What a sulfur-carrier protein's arginine asks of a nanobody

The most distinctive residue at this site is an arginine on one of the target's helices. It is a long, positively charged side chain, and a binder can meet it with opposite charge, with a flat or greasy surface, or with its own backbone. Around it lie two glutamates, an aspartate and a patch of greasy side chains, so a good partner has to handle charge and oil side by side.

The target is a MoaD/ThiS family protein from Candidatus Methanosuratincola sp., and the sequence used may be one domain of it. Proteins of this family are small sulfur carriers with a ubiquitin-like fold. The binder is a nanobody, numbered here simply by position along its chain. Every gain, loss or tie described below is a computational estimate, as are the structures; nothing was measured.

Target sequence: MKVRVTYMAVLRGVSEIPEREIEFNGSTLGDLVEFLRATEPAALKSRMFDESSRMRADIVVFINDADSMLTGGMAAPLKDGDEVVFLPSVHGG

Starting nanobody: QVQLVESGGGLVQAGGSLRLSCAASGSIDHVKSMGWYRQAPGKQRELVAAIIKGRILYYADSVKGRFTLSRDNAKNTVYLQMNSLKPEDTAVYYCNVDLDGEYWGQGTQVTVSS

Predicted complex (target, then binder):
């Protein structure tokens, strides 16, 4: 499926292309996050994932303008054309 | 280039209200986000409230229901209405715009006494 991914704040600053379409095999936010963990550059991954390779807890994710926690968190369903926004809520450190 | 000018901070008793203003020197129609961060001594600068991609409203859990972000596009100004203030809200508040990079105001001190 294809979704539009947007990185905000410090993630945007370390991304060469902070908004782009991503094509991946899967159906959930968790599937997208696993794909990004495997494919994104090291600078972005170090800001997005912790030492245990889990997405950092201070990153808020929006799916079509709604907080993903309202639609299932990592289990939240995605469909073609969805927009997924990654927003870190802590700056700097 | 965008210059940001903050105003409205000060000292207030717990339960009181303040309204912060952030005036931008240029158009903010195409910013990726605009909003407010705060930093208390010894803490990381945290996002308080933002308008993202012109349509997504974010509020930190600690301020939901008490703070309201609004925007006046004609004046290129963003406001943060802070109600029911608590001592924990004491911090320097920074206006932030994300366009082709991040732009910051100088910060305005908010001090909430109990």
């Amino acid at each position: 499926m294809k979704v539009r991914v947007t990185y905000m704040a410090v993630l945007r600053g370390v991304s060469e292309i902070p908004e782009r379409e991503i094509e991946f095999n899967g159906s959930t936010l968790g599937d997208l996050v696993e794909f990004l963990r495997a494919t994104e550059p090291a600078a972005l991954k170090s800001r997005m994932f912790d030492e245990s390779s889990r997405m950092r807890a201070d990153i808020v994710v929006f799916i079509n303008d709604a907080d993903s926690m309202l639609t299932g968190g990592m289990a939240a369903p995605l469909k073609d054309g969805d927009e997924v926004v990654f927003l870190p809520s802590v700056h700097g450190g | 280039q965008v210059q940001l000018v903050e105003s409205g901070g000060g000292l207030v008793q717990a339960g009181g209200s303040l309204r912060l203003s952030c005036a931008a020197s240029g158009s903010i129609d195409h910013v990726k986000s605009m909003g407010w961060y705060r930093q208390a001594p010894g803490k990381q600068r945290e996002l308080v409230a933002a308008i993202i991609k012109g349509r997504i409203l974010y509020y930190a859990d600690s301020v939901k229901g008490r703070f309201t972000l609004s925007r006046d596009n004609a004046k290129n100004t963003v406001y943060l209405q802070m109600n029911s203030l608590k001592p924990e809200d004491t911090a320097v508040y920074y206006c932030n715009v994300d366009l082709d990079g991040e732009y910051w105001g100088q910060g305005t001190q908010v001090t909430v006494s109990s």

The arginine is the target's Arg12. In the starting model the nanobody's Lys32 (CDR1) lay against it, Asp98 (CDR3) formed a salt bridge with it, and the backbone of Leu99 hydrogen-bonded to it. In CDR2, Lys53 hydrogen-bonded to the target's Thr6 and paired with Glu19 and Glu83, while Arg55 paired with Asp65 and Glu83. Ile56 rested on Phe62 and Asp65, Tyr58 on Phe62 and Leu87, and Ile52 on Met8 and Leu87. Framework residues Tyr37, Gln44, Arg45, Leu47 and Trp104 covered the stretch from Leu87 to His91. This was the first baseline.

Round one made two replacements, R55K in CDR2 and D98S in CDR3. The pair was predicted to bind worse than the baseline, which stayed as it was. Lys55 kept the salt bridges to Asp65 and Glu83, but Ser98 only grazed Met8, and the hydrogen bond from the binder's Glu102 to His91 disappeared. Losing the negative charge opposite Arg12 probably hurt, though the two edits were not separated.

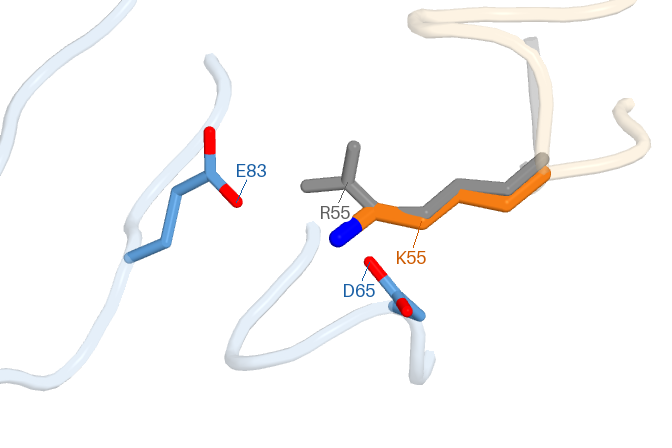
Close-up of R55K near the target's Asp65 and Glu83, with the old side chain in gray, the new one in orange and the target's residues in blue. Only one of the repeated predictions is pictured each time, with dashes for its possible hydrogen bonds; the text counts only contacts that most of the models share.

Round two paired K32F in CDR1 with K53L in CDR2. It came out ahead in the prediction, and both replacements were carried into the baseline. Phe32 still lay against Arg12. Leu53 gave up the lysine's polar contacts with Thr6, Glu19 and Glu83 and settled on Met8 and Val85 instead. A greasy side chain plausibly suits those two neighbors, but the gain belongs to the pair.

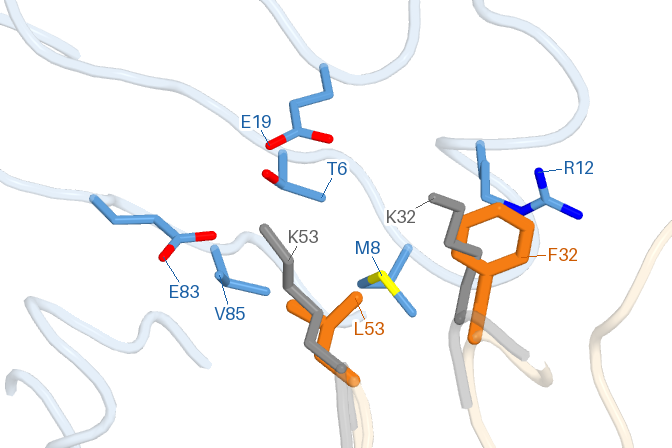
Close-up of K53L and K32F with the target's Thr6, Met8, Arg12, Glu19, Glu83 and Val85.

Round three tried I56E in CDR2 with E102L in CDR3. By the model, this version was far less likely to bind, and the baseline held. Ile56 had been resting on Phe62 and Asp65, and Glu102 had been bonded to His91. The variant gave no reliable placement, so its contacts cannot be read. A glutamate beside Asp65 would be expected to repel it, which may be part of the reason.

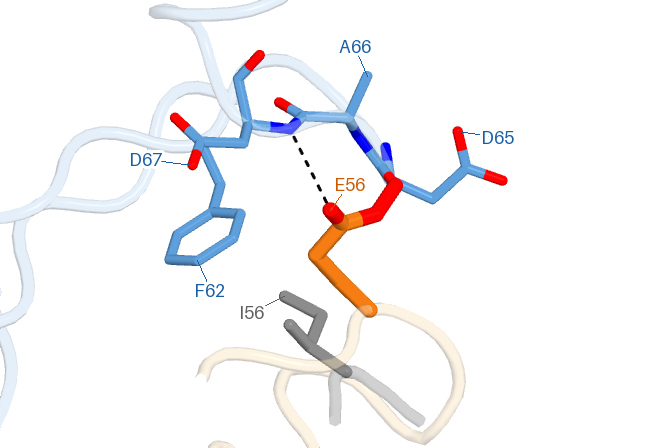
Close-up of I56E with the target's Phe62, Asp65, Ala66 and Asp67.

Round four changed two CDR2 positions, L53Y and Y58W. The combination was computed to be strongly unfavorable and was dropped. Tyr53 hydrogen-bonded to Thr6 and Glu19 but left Met8 and Val85. Trp58 stayed on Val60 and Phe62 while exchanging Leu87 for Ser89, and Ile52 moved from Met8 to Phe62. The new hydrogen bonds apparently did not repay the lost greasy contact, though Trp58 may share the blame.

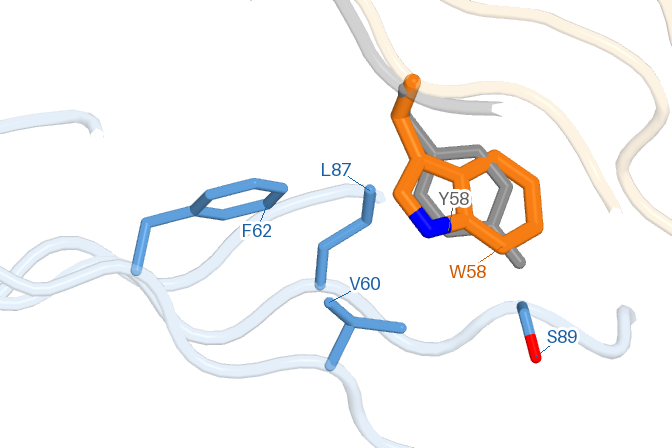
Close-up of Y58W with the target's Val60, Phe62, Leu87 and Ser89.

Round five worked in CDR1, with F32L and S33A. Together they were expected to reduce affinity, and the baseline was kept. Leu32 still rested on Arg12, and residue 33 merely brushed Met8 both as serine and as alanine. The listed contacts therefore do not explain the drop.

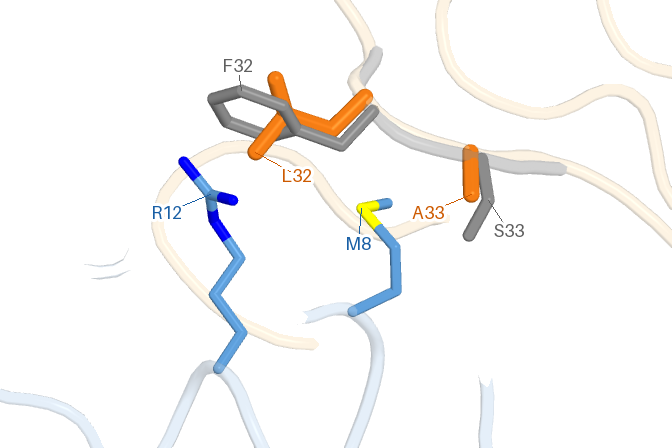
Close-up of F32L and S33A with the target's Met8 and Arg12.

Round six combined R55Y in CDR2 with D98M in CDR3. The prediction put it level with the baseline, so nothing was carried forward. Tyr55 replaced the arginine's salt bridges with contacts on Asn64 and Asp65 and a hydrogen bond to Glu83. Asp98 had only skimmed Ala9 and Arg12 in this baseline, whereas Met98 made fuller contact with both and with Met8. Tyrosine can hydrogen-bond without carrying a charge, which may be how it stood in for arginine here.

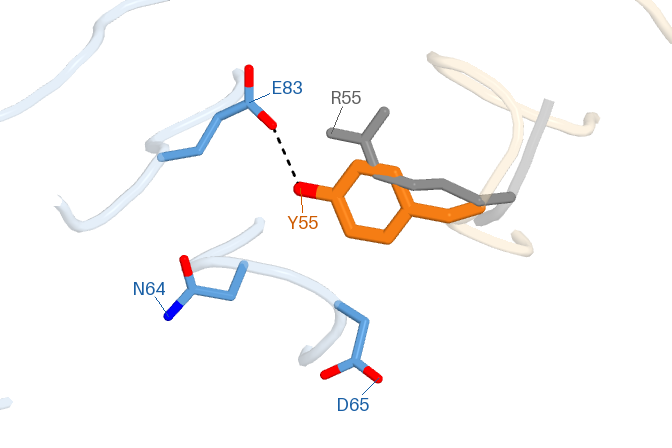
Close-up of R55Y with the target's Asn64, Asp65 and Glu83.

Round seven introduced I56T in CDR2 and L99A in CDR3. The result fell far behind in the prediction and was set aside. On paper the contacts looked richer: Thr56 kept Phe62 and Asp65 and added a hydrogen bond to Asp65, while the backbone of Ala99 bonded to Arg12. Threonine is smaller and more polar than isoleucine, so it may cover Phe62 less well, but the contacts alone do not settle it.

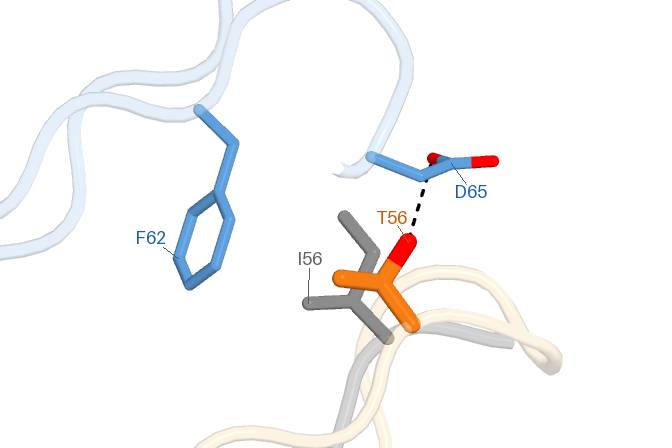
Close-up of I56T with the target's Phe62 and Asp65.

Round eight tested F32N in CDR1 alongside I56Y in CDR2. This pair was predicted to bind much worse, and the baseline remained. Asn32 stayed against Arg12. Tyr56 reached Asn64, Asp65 and Glu83, with a hydrogen bond to Glu83, but no longer touched Phe62. The binder's Arg55 also lost its salt bridge with Asp65. Giving up a greasy contact and a charge pair at once is a likely cost.

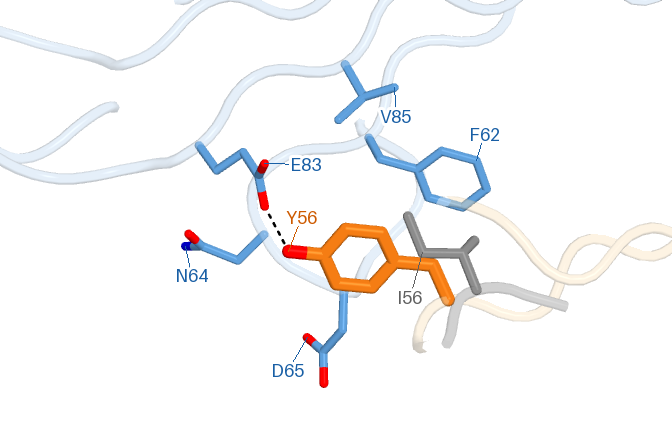
Close-up of I56Y with the target's Phe62, Asn64, Asp65, Glu83 and Val85.

Round nine made three replacements: S33Y in CDR1, and R55Q and Y58E in CDR2. The model judged the trio far less likely to bind, and none was kept. No dependable arrangement emerged, so the new contacts are unknown. In the baseline, Tyr58 sat on Val60, Phe62 and Leu87. A charged glutamate is a poor match for three greasy residues, which probably contributed.

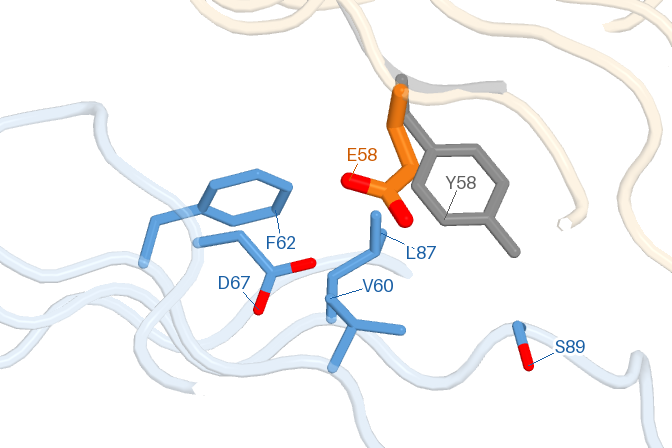
Close-up of Y58E laid onto the earlier design's pose, with the target's Val60, Phe62, Asp67, Leu87 and Ser89.

Round ten joined L53G and I56R in CDR2 with D98E in CDR3. It was computed to be heavily unfavorable, and the baseline stood. Arg56 gained salt bridges to Asp65 and Glu83 while keeping Phe62, and Glu98 hydrogen-bonded to the backbone of Ala9 and lay against Met8 and Arg12. Gly53, however, has no side chain to offer Met8 and Val85. That loss may have outweighed the additions, although the trio was never split.

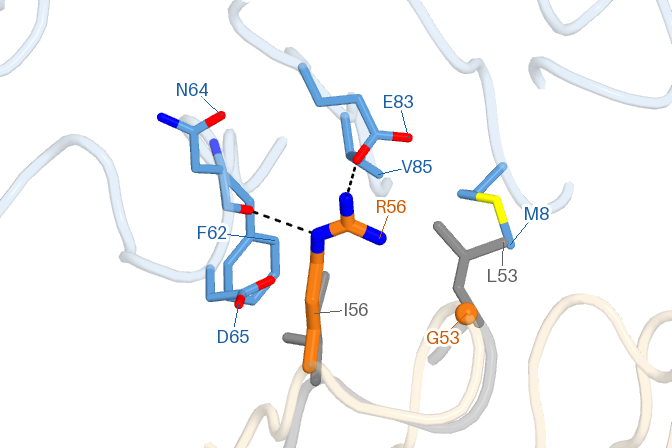
Close-up of I56R and L53G with the target's Met8, Phe62, Asn64, Asp65, Glu83 and Val85.

Round eleven put L53F in CDR2 together with L99N in CDR3. Affinity was expected to be greatly reduced, and the edits were left out. Phe53 touched Thr6 rather than Met8 and Val85, Ile52 lost Leu87, and Asn99 only grazed Arg12. Phenylalanine is as greasy as leucine but larger, so size may matter at position 53.

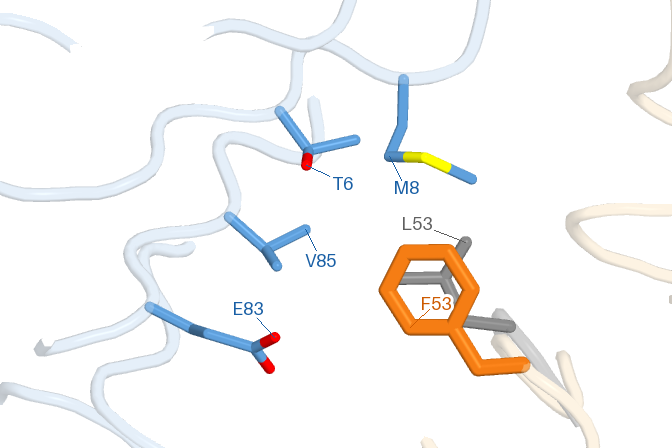
Close-up of L53F with the target's Thr6, Met8, Glu83 and Val85.

Round twelve brought in F32K, L53S and L99T, one replacement in each CDR. The trio trailed the baseline by a wide margin in the prediction and was rejected. Lys32 paired with Glu19 but also placed a positive charge close to Arg12. Ser53 made no lasting contact with the target, and Thr99 only brushed Arg12. The small, polar serine probably gave up the greasy contact that Leu53 had supplied.

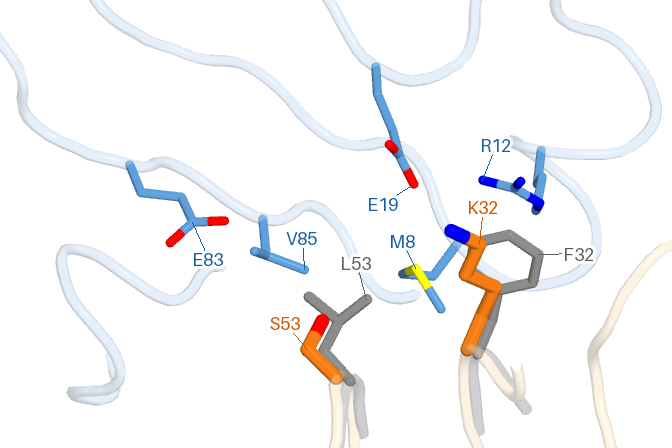
Close-up of F32K and L53S with the target's Met8, Arg12, Glu19, Glu83 and Val85.

Round thirteen changed CDR2 twice, R55G and Y58F. It was predicted to bind much worse, so the baseline did not move. Phe58 retained all three of tyrosine's contacts, with Val60, Phe62 and Leu87. Gly55 touched nothing steadily, ending the salt bridges to Asp65 and Glu83, and Leu53 came away from Met8. The missing charge at 55 is the likelier culprit, but losing tyrosine's hydroxyl at 58 cannot be excluded.

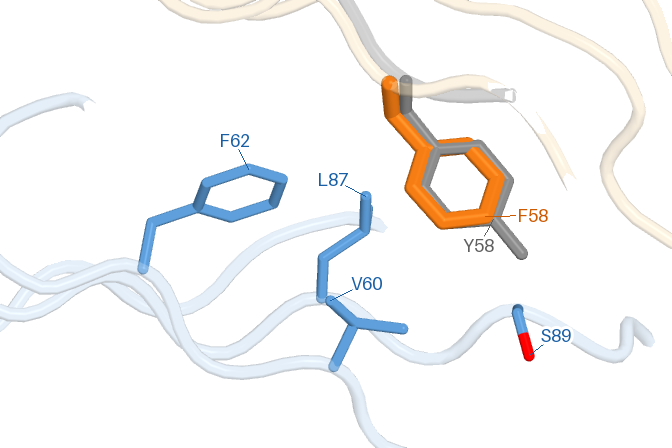
Close-up of Y58F with the target's Val60, Phe62, Leu87 and Ser89.

Round fourteen combined R55L in CDR2 with D98S in CDR3. By the model it was far less likely to bind, and neither edit was adopted. The variant could not be placed reliably. Leucine can neither pair with nor hydrogen-bond to Asp65 and Glu83 through its side chain, which may explain part of the fall.

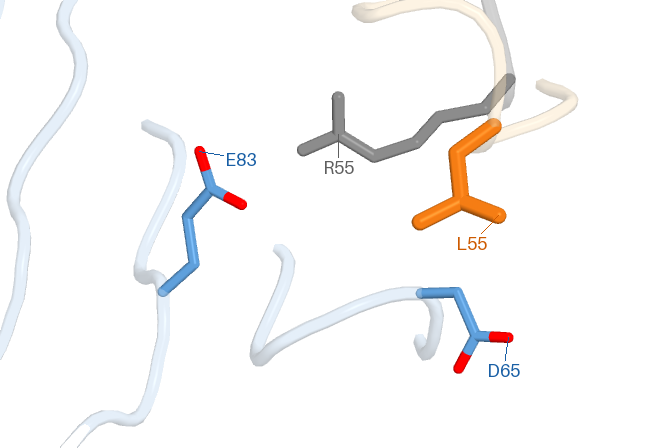
Close-up of R55L with the target's Asp65 and Glu83.

Round fifteen paired R55K in CDR2 with D100T in CDR3. The outcome was computed to be very unfavorable, and the baseline was retained. Lys55 again held both salt bridges. Thr100 lightly touched Ala9, Val10, Arg12 and His91, but Phe32 left Arg12, Tyr58 left Leu87, and Glu102 lost its bond to His91. Removing a negative charge from the loop facing Arg12 may have been costly.

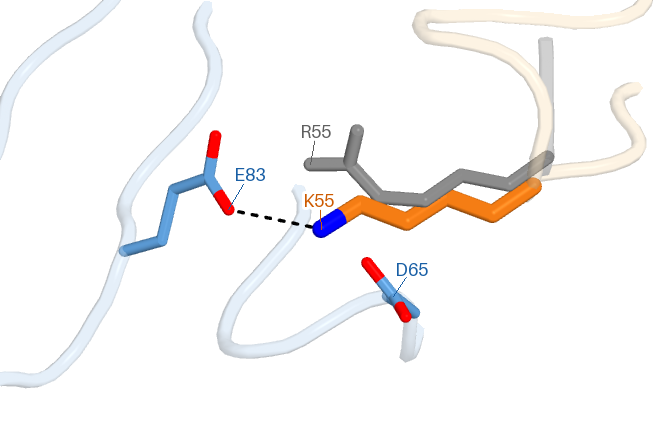
Close-up of R55K with the target's Asp65 and Glu83.

Round sixteen tried I56N in CDR2 and D98W in CDR3. The pair came out far behind in the prediction and was discarded. Asn56 kept Phe62 and hydrogen-bonded to the backbone of Asn64, while Trp98 spread over Ala9, Arg12 and Gly13. Elsewhere, Leu53 left Met8 for Thr6 and Glu102 lost His91. Polar asparagine is probably a weaker partner for Phe62 than isoleucine, but Trp98 clouds the verdict.

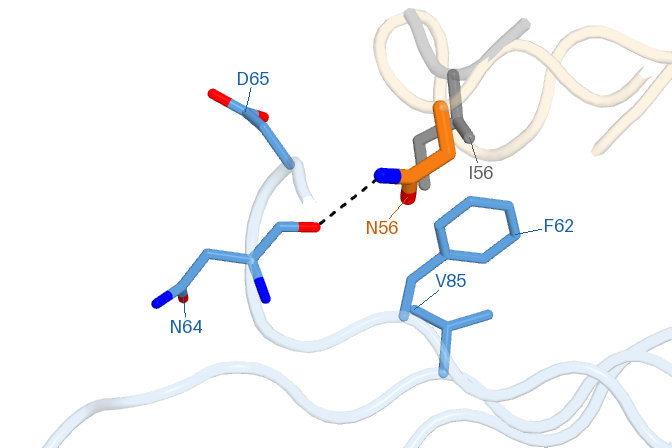
Close-up of I56N with the target's Phe62, Asn64, Asp65 and Val85.

Round seventeen set F32R in CDR1 beside D98E in CDR3. The two were expected to enhance affinity, and both joined the baseline. Arg32 formed a salt bridge with Glu19, hydrogen-bonded to the backbone of Tyr7 and lay along Met8, despite sitting near the like-charged Arg12. Glu98 hydrogen-bonded to the backbone of Ala9 and rested on Arg12, and the backbone of Asp100 bonded to Arg12 as well. A negative residue at 98 may help offset the two neighboring arginines.

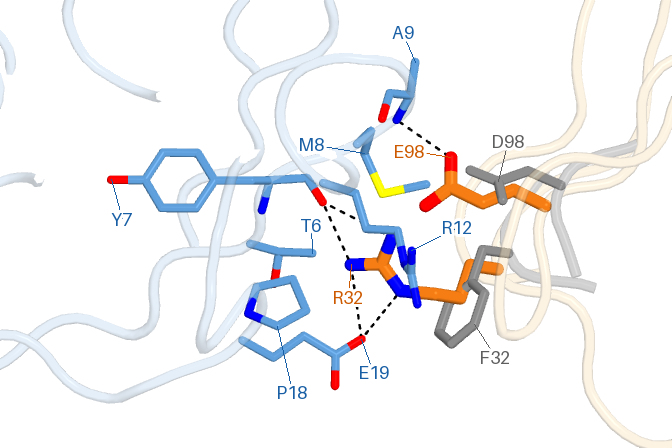
Close-up of F32R and D98E with the target's Thr6, Tyr7, Met8, Ala9, Arg12, Pro18 and Glu19.

Round eighteen made three replacements, R55Y in CDR2 with L99T and G101T in CDR3. This version was predicted to bind better, and all three were carried forward. Tyr55 again met Asn64 and Asp65 and hydrogen-bonded to Glu83, and Ile56 added Asn64 and Val85. Leu53 let go of Met8 and Val85, keeping Thr6. Both threonines only skimmed Arg12, as the residues before them had. Tyrosine's mix of ring and hydroxyl seems to suit this polar corner, but the gain belongs to the trio.

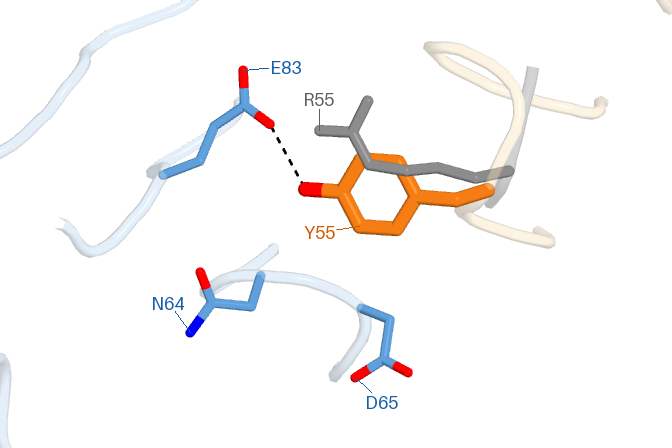
Close-up of R55Y with the target's Asn64, Asp65 and Glu83.

Round nineteen swapped in V31I in CDR1 and I52V in CDR2. The prediction showed no real difference, and the baseline was unchanged. Residue 31 had no steady contact with the target before or after. Val52 kept Met8 but lost Leu87, a small trim between two similar greasy side chains, which fits the flat result.

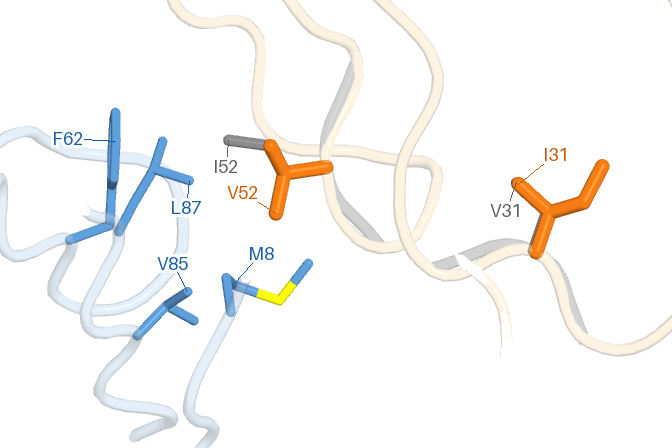
Close-up of I52V and V31I with the target's Met8, Phe62, Val85 and Leu87.

The best design overall was therefore the one from round eighteen. It differs from the start by K32R, K53L, R55Y, D98E, L99T and G101T, and it is predicted to bind far better than the starting nanobody.

Final nanobody: QVQLVESGGGLVQAGGSLRLSCAASGSIDHVRSMGWYRQAPGKQRELVAAIILGYILYYADSVKGRFTLSRDNAKNTVYLQMNSLKPEDTAVYYCNVETDTEYWGQGTQVTVSS

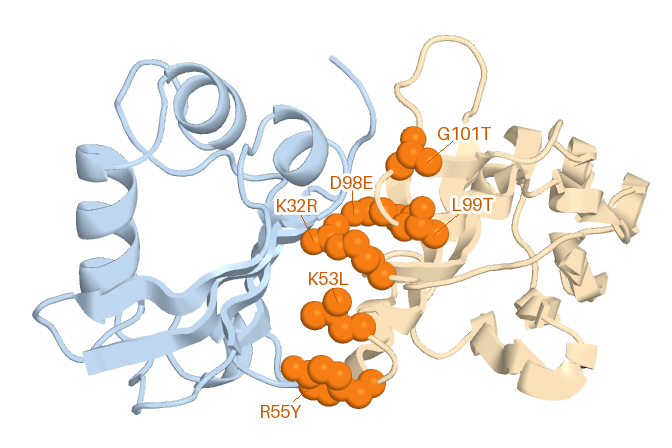
The whole final complex, with the target in pale blue, the binder in pale orange and the side chains that differ from the start as orange spheres.

What does this target want from a binder? Every round changed at least two positions, so these lessons are what the predictions favor, not proof about single residues.

The greasy patch around Phe62 favors isoleucine at binder position 56. Glutamate, threonine, tyrosine, arginine and asparagine all appeared there in versions predicted to be much worse, even when they gained polar contacts. Tyrosine at 58, over Val60, Phe62 and Leu87, also looks worth keeping, since tryptophan, glutamate and phenylalanine each featured in large losses. Position 53 favors leucine: tyrosine, glycine, phenylalanine and serine all fared badly in combination. At 52, isoleucine and valine looked interchangeable.

Next to Asp65 and Glu83, position 55 wants a side chain that can answer acidic groups. Arginine and tyrosine both served, whereas glycine, leucine and glutamine came with large predicted losses. Lysine kept arginine's contacts yet appeared only in losing pairs, so it remains doubtful.

Around Arg12, the predictions favor arginine at 32, reaching Glu19, together with glutamate at 98, facing Arg12 and Ala9. Glutamate at 98 did not rescue the version that also carried Gly53 and Arg56, so it is no cure by itself. Serine at 98 appeared only in losing pairs, and so did the single replacements tried at Asp100 and Glu102, which makes stripping negative charge from CDR3 a risk. Above all, avoid polar or charged side chains over Phe62, and avoid leaving Asp65 and Glu83 without a partner.